The target is an XRE-family HTH domain transcriptional regulator from Pseudomonadaceae.

Target sequence: MDLKQAFGVALRQLRNKRNLSQEDFSDISSRTYMSSLERGLKSPTIDKIQQISDVLEIHPVSIMVATYLAGNPGTTIEALFERVESDLDVVDC

Starting antibody Fv, numbered sequentially along each chain: VH: QVQLLQSGAELVRPGSSVKISCKASGYDFTIYNMHWVKQRPGQGLEWIGQIFVFDGDTHYNGNFRDKATLTADKSSSTAYMHLSSLTSEDSAVYFCARSDLFTNAFDYWGQGTLVTVSA VL: DIQMTQSPASLSVSVGETVTITCRASENIRKGLIWYQQKQGKSPQLLVYAASKLADGVPSRFSGSGSGTQYSLKINSLQSEDFGSYYCQHGRKFPFTFGAGTKLEIK

In silico complex, binder last:
């Protein structure tokens, strides 16, 4: 599953968990654009990720974490954070 | 309402195979993981494996790699587990259960399917 | 594979008592610990995920805690509907193994 597809399935699951429809994002994006994101047809900008996360009431990093978890089944948030911590500590070696 | 409805009990002979179904309703079947769990009589729970319905990707407990095969049919919202080369050790109740993409917690379970392997 | 050691194997207790069940993982599972309840002849039901988060509809007398390799499920003021078997499971990495279970019986 490519990264756009992973973003789309993660976004759809997060939206459903919040009991939101695509229409609830109408202040920041068209329903057509939201549908295109969830189908994996479009890549969002950083600014769009921020706007989407505001509607979902989660941190924008959380959407990206959810995306990589969806794209890498069987991994966990904890395993992902171990890699992130390692990568960000590379300059202290 | 989320519901997982499994196929009925099976009485089968050693060396045969069985295919158990798990029909999902009340949610988007394609974007959740489906897991399978074995429970022998009076015993604990054993994870068999999972399938991600969206792309059909599967992961198995090593103990079941040559025993179980997981598939899913998106059009019927049904997950399947095929068990091959049955022995008395395969006599158990088998559950399907779903998880979201993030927590690996099994939030909804099927009712279980009893498989009895009898000579 | 991560092994989950659950204790005790069984408990005989009375309604109104407080019960603690423990689960130890063979390696750090970073709060990827899940608890299920299974009543006789029924499917398991999710109680707790992420070590301490209650699933929807689970009474507040249930609580989970722990970190690293050591985790606990606590049931305050036990009710008659709480009798049954309890299982821990980790979701840290494949395979997602279960503890052996704890049977909670009425005294």
């Amino acid at each position: 599953m490519d990264l756009k597809q992973a973003f789309g399935v993660a976004l759809r699951q997060l939206r459903n968990k919040r009991n939101l429809s695509q229409e609830d994002f109408s202040d920041i994006s068209s329903r057509t654009y939201m549908s295109s994101l969830e189908r994996g047809l479009k890549s969002p900008t950083i600014d769009k990720i921020q706007q989407i996360s505001d509607v979902l009431e989660i941190h924008p990093v959380s959407i990206m974490v959810a995306t990589y978890l969806a794209g890498n089944p069987g991994t966990t948030i904890e395993a992902l954070f171990e890699r992130v911590e390692s990568d960000l500590d590379v300059v202290d070696c | 309402q989320v519901q997982l409805l499994q196929s009925g009990a099976e009485l089968v002979r050693p060396g045969s195979s069985v295919k158990i179904s798990c029909k999902a309703s009340g949610y988007d079947f394609t974007i959740y993981n489906m897991h399978w769990v074995k429970q022998r009589p009076g015993q604990g729970l054993e994870w068999i494996g999972q399938i991600f319905v969206f792309d059909g990707d599967t992961h198995y407990n090593g103990n079941f790699r040559d025993k179980a095969t997981l598939t899913a049919d998106k059009s019927s919202s049904t997950a399947y587990m095929h068990l091959s080369s049955l022995t008395s050790e395969d006599s158990a109740v088998y559950f399907c259960a779903r998880s979201d993409l993030f927590t690996n917690a099994f939030d909804y379970w099927g009712q279980g399917t009893l498989v009895t392997v009898s000579a | 594979d991560i092994q989950m050691t659950q204790s005790p194997a069984s408990l005989s207790v009375s309604v109104g008592e407080t019960v603690t069940i423990t689960c130890r993982a063979s390696e750090n599972i970073r709060k990827g610990l899940i608890w299920y309840q299974q009543k006789q002849g029924k499917s398991p039901q999710l109680l707790v995920y992420a070590a301490s988060k209650l699933a929807d509809g689970v009474p507040s007398r249930f609580s989970g805690s722990g970190s690293g390799t050591q985790y606990s499920l606590k049931i305050n003021s036990l009710q008659s509907e709480d009798f049954g078997s309890y299982y821990c499971q980790h979701g840290r990495k494949f395979p997602f193994t279960f503890g052996a279970g704890t049977k909670l019986e009425i005294k």

All structures and binding outcomes described here are computed, not measured.

Step 1 combines VH D100G and VH F102L. Against the parent, meaning the best design so far, predicted binding is far worse. In the parent's CDR-H3, D100 forms a salt bridge with target K17, while F102 lies against the target's helical residues A10, Q13, L14, K17, A66 and L69. Glycine removes the charge and leucine offers less surface, but the variant has no reliable model to separate these effects. Neither substitution is kept.

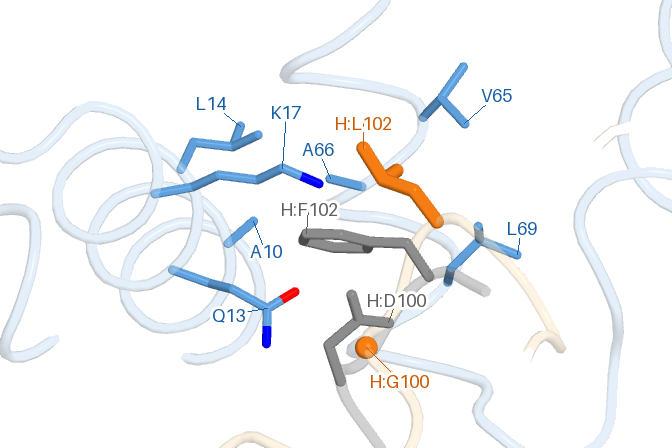
VH F102L and D100G near target Q13, L14, K17 and A66, with old side chains gray, new ones orange and target residues blue. Throughout, dashed lines are the polar contacts of just the one model drawn; the text goes by what most predictions agree on, which may be fewer bonds.

Step 2 pairs VH N33F with VL R92Y. Predicted affinity shows a large improvement over the parent. In CDR-H1, N33 has no stable contact, whereas F33 rests on target loop residue P73, a favorable pairing of rings. In CDR-L3, R92 only grazes target T76 and A79, whereas Y92 lies against E78 and hydrogen bonds to E82 and, through backbone, to T76. VH Q50, D57 and H59 also engage the target's P73–G74 loop, although VH L101 and F102 give up some helix contacts. A better grip on this loop probably explains the gain, and both substitutions carry forward.

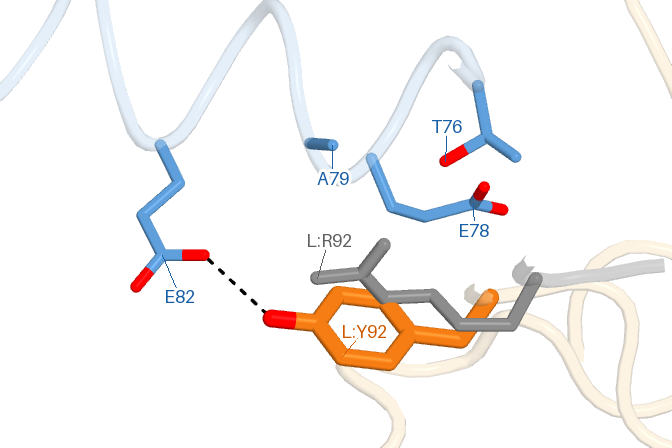
VL R92Y beside target T76, E78, A79 and E82.

In step 3, VH L101N, VH F102I and VL F96W are predicted to compromise affinity severely. The parent's VH L101 sits against target A10, Q13 and A70, with a backbone hydrogen bond to Q13. Asparagine may suit these alanines poorly, while isoleucine reshapes the neighboring contact and tryptophan adds bulk at target T76. No binding mode is resolved, and the parent stays.

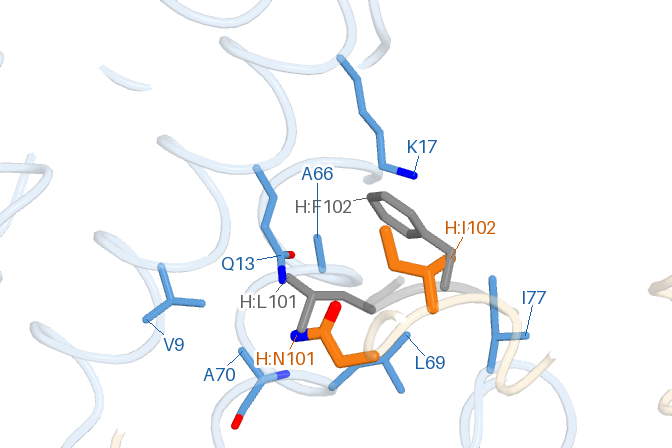
VH L101N and F102I among target Q13, K17, A66 and A70.

Step 4 introduces VH F52T, F54W and L101E. The variant is predicted to bind far worse than the parent. In CDR-H2, both phenylalanines cover target M1, and F54 also reaches V9. The substitutions resize this hydrophobic cover and bring a charge next to target A10 and A70. Either could explain why no dependable complex forms in the model, and the set is dropped.

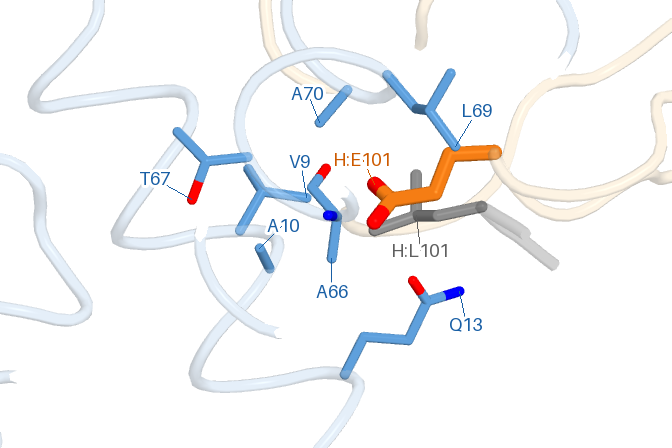
VH L101E near target V9, A10, Q13 and A70.

For step 5, VH Y32K with VH D57E, computed affinity declines steeply from the parent. Y32 normally lies against target Q13, and D57 against P73. Lysine trades a flat ring for a positive charge near target K17, which may be repulsive, while glutamate lengthens the acid beside the proline. The variant's placement is uncertain, and the parent is retained.

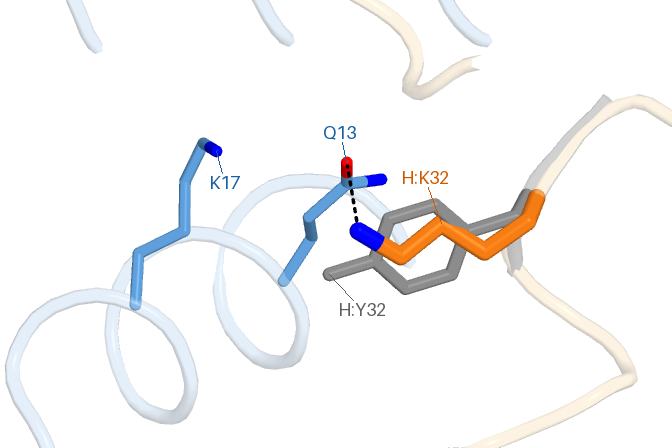
VH Y32K beside target Q13 and K17.

In step 6, VH L101E and VL F94L are expected to weaken binding greatly. VL F94, in CDR-L3, contacts target G74, and leucine keeps that position nonpolar. Glutamate in place of VH L101 is the harsher chemical change, since the target's alanines cannot compensate its charge. No trustworthy pose is available to confirm this, and the pair is discarded.

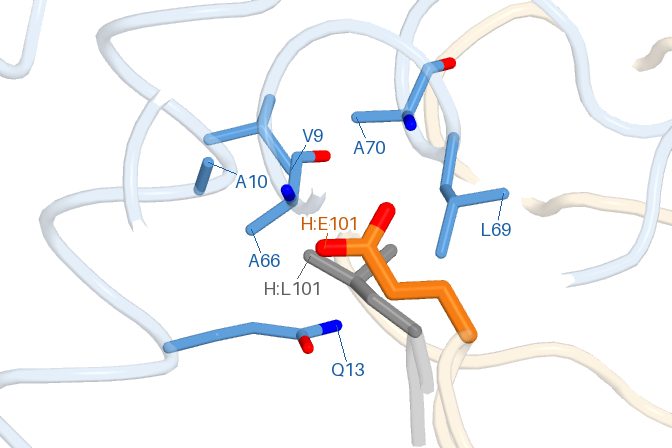
VH L101E facing target A10, Q13, A66 and A70.

Step 7 makes VH L101Q and VL Y92F. Predicted binding is far worse than the parent's. Glutamine is neutral but still polar at a largely nonpolar site, and phenylalanine lacks the hydroxyl that presumably bonds to target E82. Both are plausible costs, but the new contacts cannot be modelled reliably. The parent is unchanged.

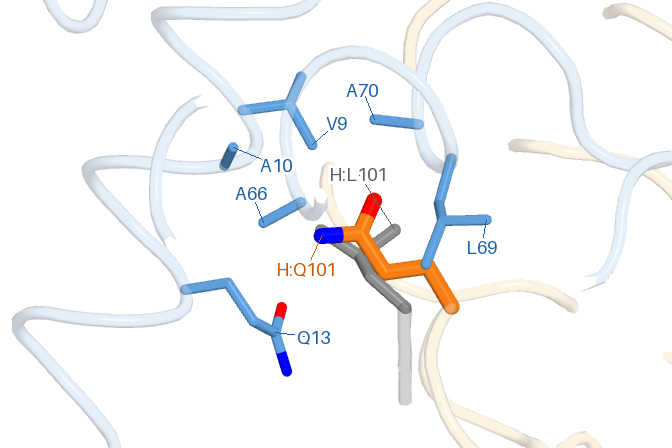
VH L101Q near target A10, Q13 and A70.

Step 8 combines VH D100K, VL G32E and VL F94E. Predicted affinity falls far below that of the parent. Lysine turns the salt bridge with target K17 into a meeting of like charges. Glutamate risks the same problem in CDR-L1, where G32 skims target E78, and the other glutamate replaces the ring against G74. Repulsion is a likely cause, though the complex is unresolved, and none of these is kept.

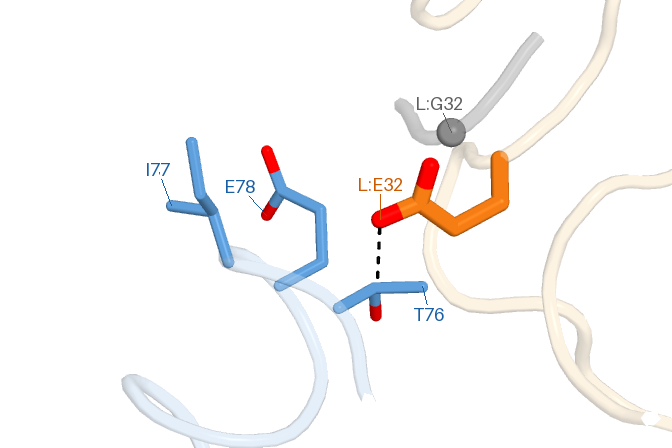
VL G32E beside target T76, I77 and E78.

In step 9, VH F33D and VL F94Y are predicted to reduce affinity sharply. Aspartate replaces the ring on target P73 with a small charged group, and tyrosine adds a hydroxyl near G74. Losing nonpolar contact with the proline may be the greater cost, but the variant has no well-defined pose. The parent stands.

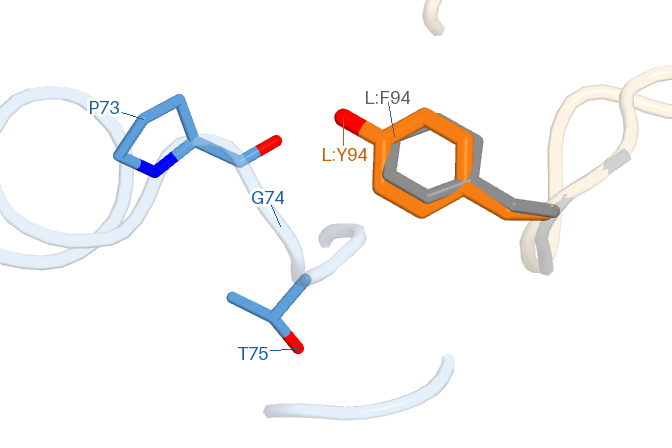
VL F94Y, laid onto the parent's pose, near target P73, G74 and T75.

Step 10 pairs VH F52A with the reversion VL Y92R. Predicted binding is worse than the parent's. Alanine no longer holds target M1, and arginine only brushes the region around T76, without the tyrosine's hydrogen bonds. The loop contacts of VH Q50, D57 and H59 also disappear. Because VH F33 is still present, it appears unable to secure those contacts alone. The pair is not adopted.

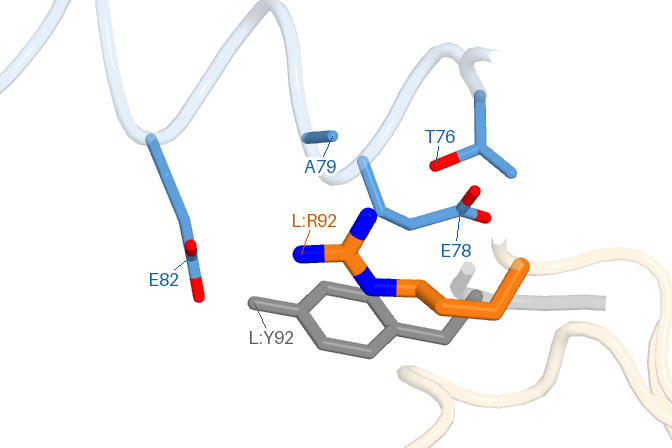
VL Y92R near target T76, E78, A79 and E82.

For step 11, VL R30S with VL G32Q, modelled affinity shows a large decline from the parent. In CDR-L1, serine still touches target E78 but loses the arginine's salt bridge to E82. Glutamine gains contact with target T76 and a hydrogen bond to E78, yet VH Q50 and D57 release P73. The new bond apparently cannot repay the lost charge pair and altered loop fit, so the parent remains.

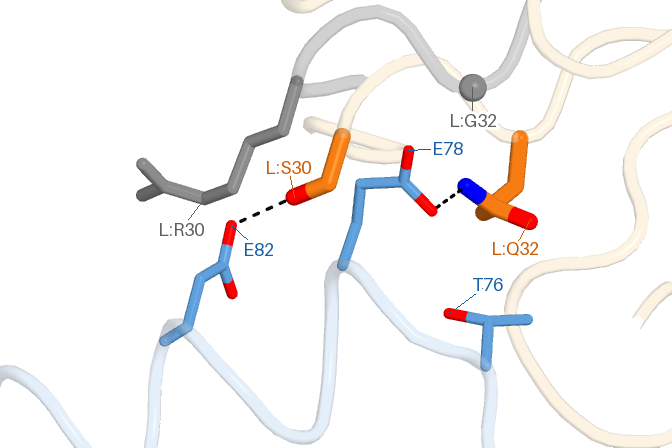
VL R30S and G32Q beside target T76, E78 and E82.

In step 12, VH F102L and VL F94L are predicted to boost affinity. VH L102 keeps target A66 but relinquishes L14 and K17, while VL L94 preserves the contact with G74. VH F52 and H59 now reach target P73. The smaller side chains may let the Fv settle closer to the loop, although their own contacts do not explain the gain. Both carry forward. This result points to VH D100G and L101E as the likelier liabilities in steps 1 and 6, though step 1 had a different parent.

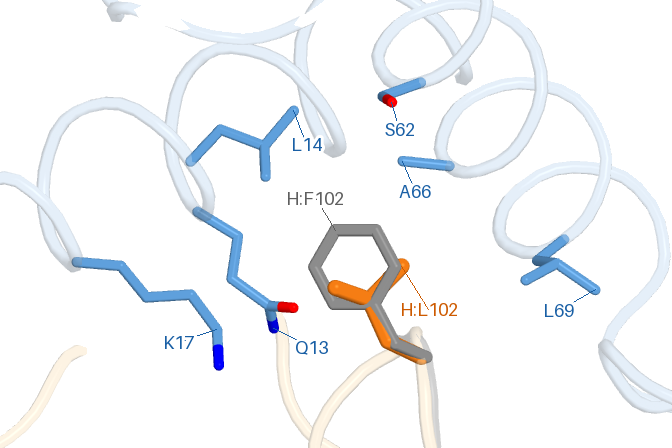
VH F102L among target L14, K17, A66 and L69.

Step 13 introduces VH I31T, VL R30F and VL F96V. The variant is predicted to be far worse than the parent. In CDR-H1, threonine keeps target V9, R12 and the backbone hydrogen bond to Q13, but packs less against Q13. VL F30 lies along target E78, A79 and E82 yet cannot form the salt bridge, which in this parent goes to E85. VL V96 no longer holds target T76, and VH Q50 and F52 lose P73. These losses probably outweigh a new hydrogen bond from VH D28 to target N16, and the set is dropped.

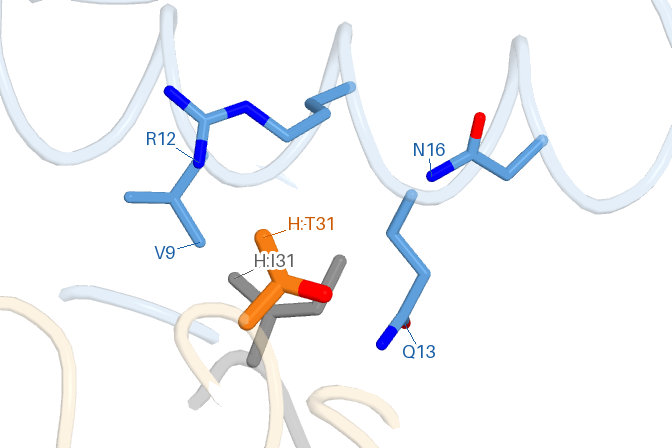
VH I31T beside target V9, R12, Q13 and N16.

For step 14, VH L101Q with VL G32N, expected affinity drops steeply from the parent. Glutamine again brings an amide to target A10 and A70, while asparagine adds a side chain where glycine just clears E78. Polarity or crowding could be responsible, but no credible pose emerges. Neither substitution is retained.

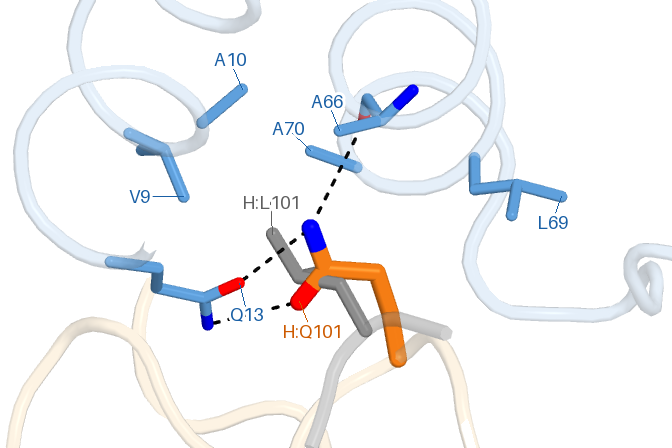
VH L101Q facing target V9, A10, Q13 and A70.

In step 15, VH D55N, D57S and D100E are predicted to strengthen binding. In CDR-H2, N55 keeps the contact with target M1, and S57 only grazes P73, which D57 lay against. E100 preserves the salt bridge to target K17. VH F52, L102 and N104 gain contacts with target A70, V65 and T76, respectively. Removing charge beside nonpolar residues and lengthening the acid may both help, but neither is isolated. All three are kept.

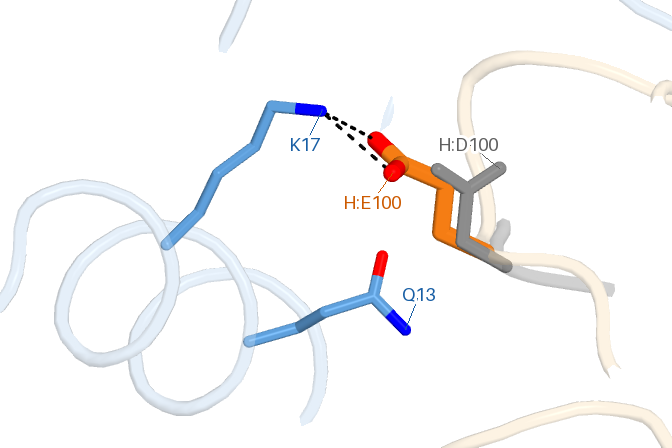
VH D100E beside target Q13 and K17.

The step 15 design is the best overall, with a confidently modelled interface and predicted binding far better than the start. It carries VH N33F, D55N, D57S, D100E and F102L, with VL R92Y and F94L.

Final sequence: VH: QVQLLQSGAELVRPGSSVKISCKASGYDFTIYFMHWVKQRPGQGLEWIGQIFVFNGSTHYNGNFRDKATLTADKSSSTAYMHLSSLTSEDSAVYFCARSELLTNAFDYWGQGTLVTVSA VL: DIQMTQSPASLSVSVGETVTITCRASENIRKGLIWYQQKQGKSPQLLVYAASKLADGVPSRFSGSGSGTQYSLKINSLQSEDFGSYYCQHGYKLPFTFGAGTKLEIK

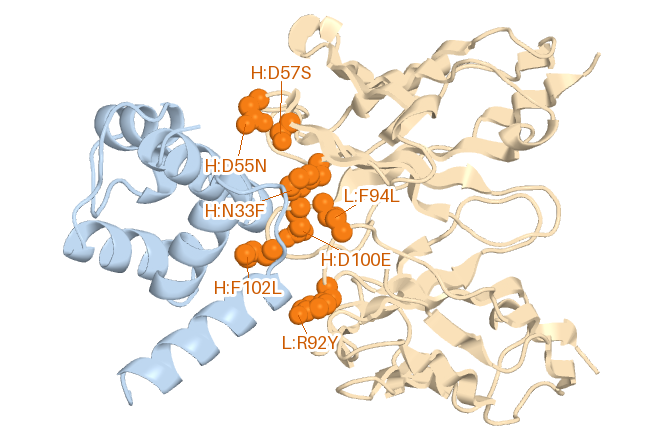
The final complex, with the target pale blue, the binder pale orange and side chains that differ from the start as orange spheres.

The predictions favor nonpolar contacts flanked by complementary charges, although substitutions always come in groups and individual preferences are inferred. On the target's helices, they favor leucine at VH 101 against A10 and A70, and a hydrophobic residue at VH 102, where leucine suffices. VH I31 and Y32 cover target Q13, while VH D28 and T30 hold R12. Target K17 calls for an acid at VH 100, and the E82/E85 patch for arginine at VL 30.

Around target M1 and the P73–T76 loop, the predictions favor phenylalanines at VH 33, 52 and 54 and VL 96, leucine at VL 94, and neutral polar residues at VH 55 and 57. Tyrosine at VL 92 adds hydrogen bonds to target T76 and E82. They disfavor polar or charged residues at VH 101, loss of the acid at VH 100 or the arginine at VL 30, loss of the rings at VH 32, 33 and 52, and replacement of VL G32 with larger polar side chains.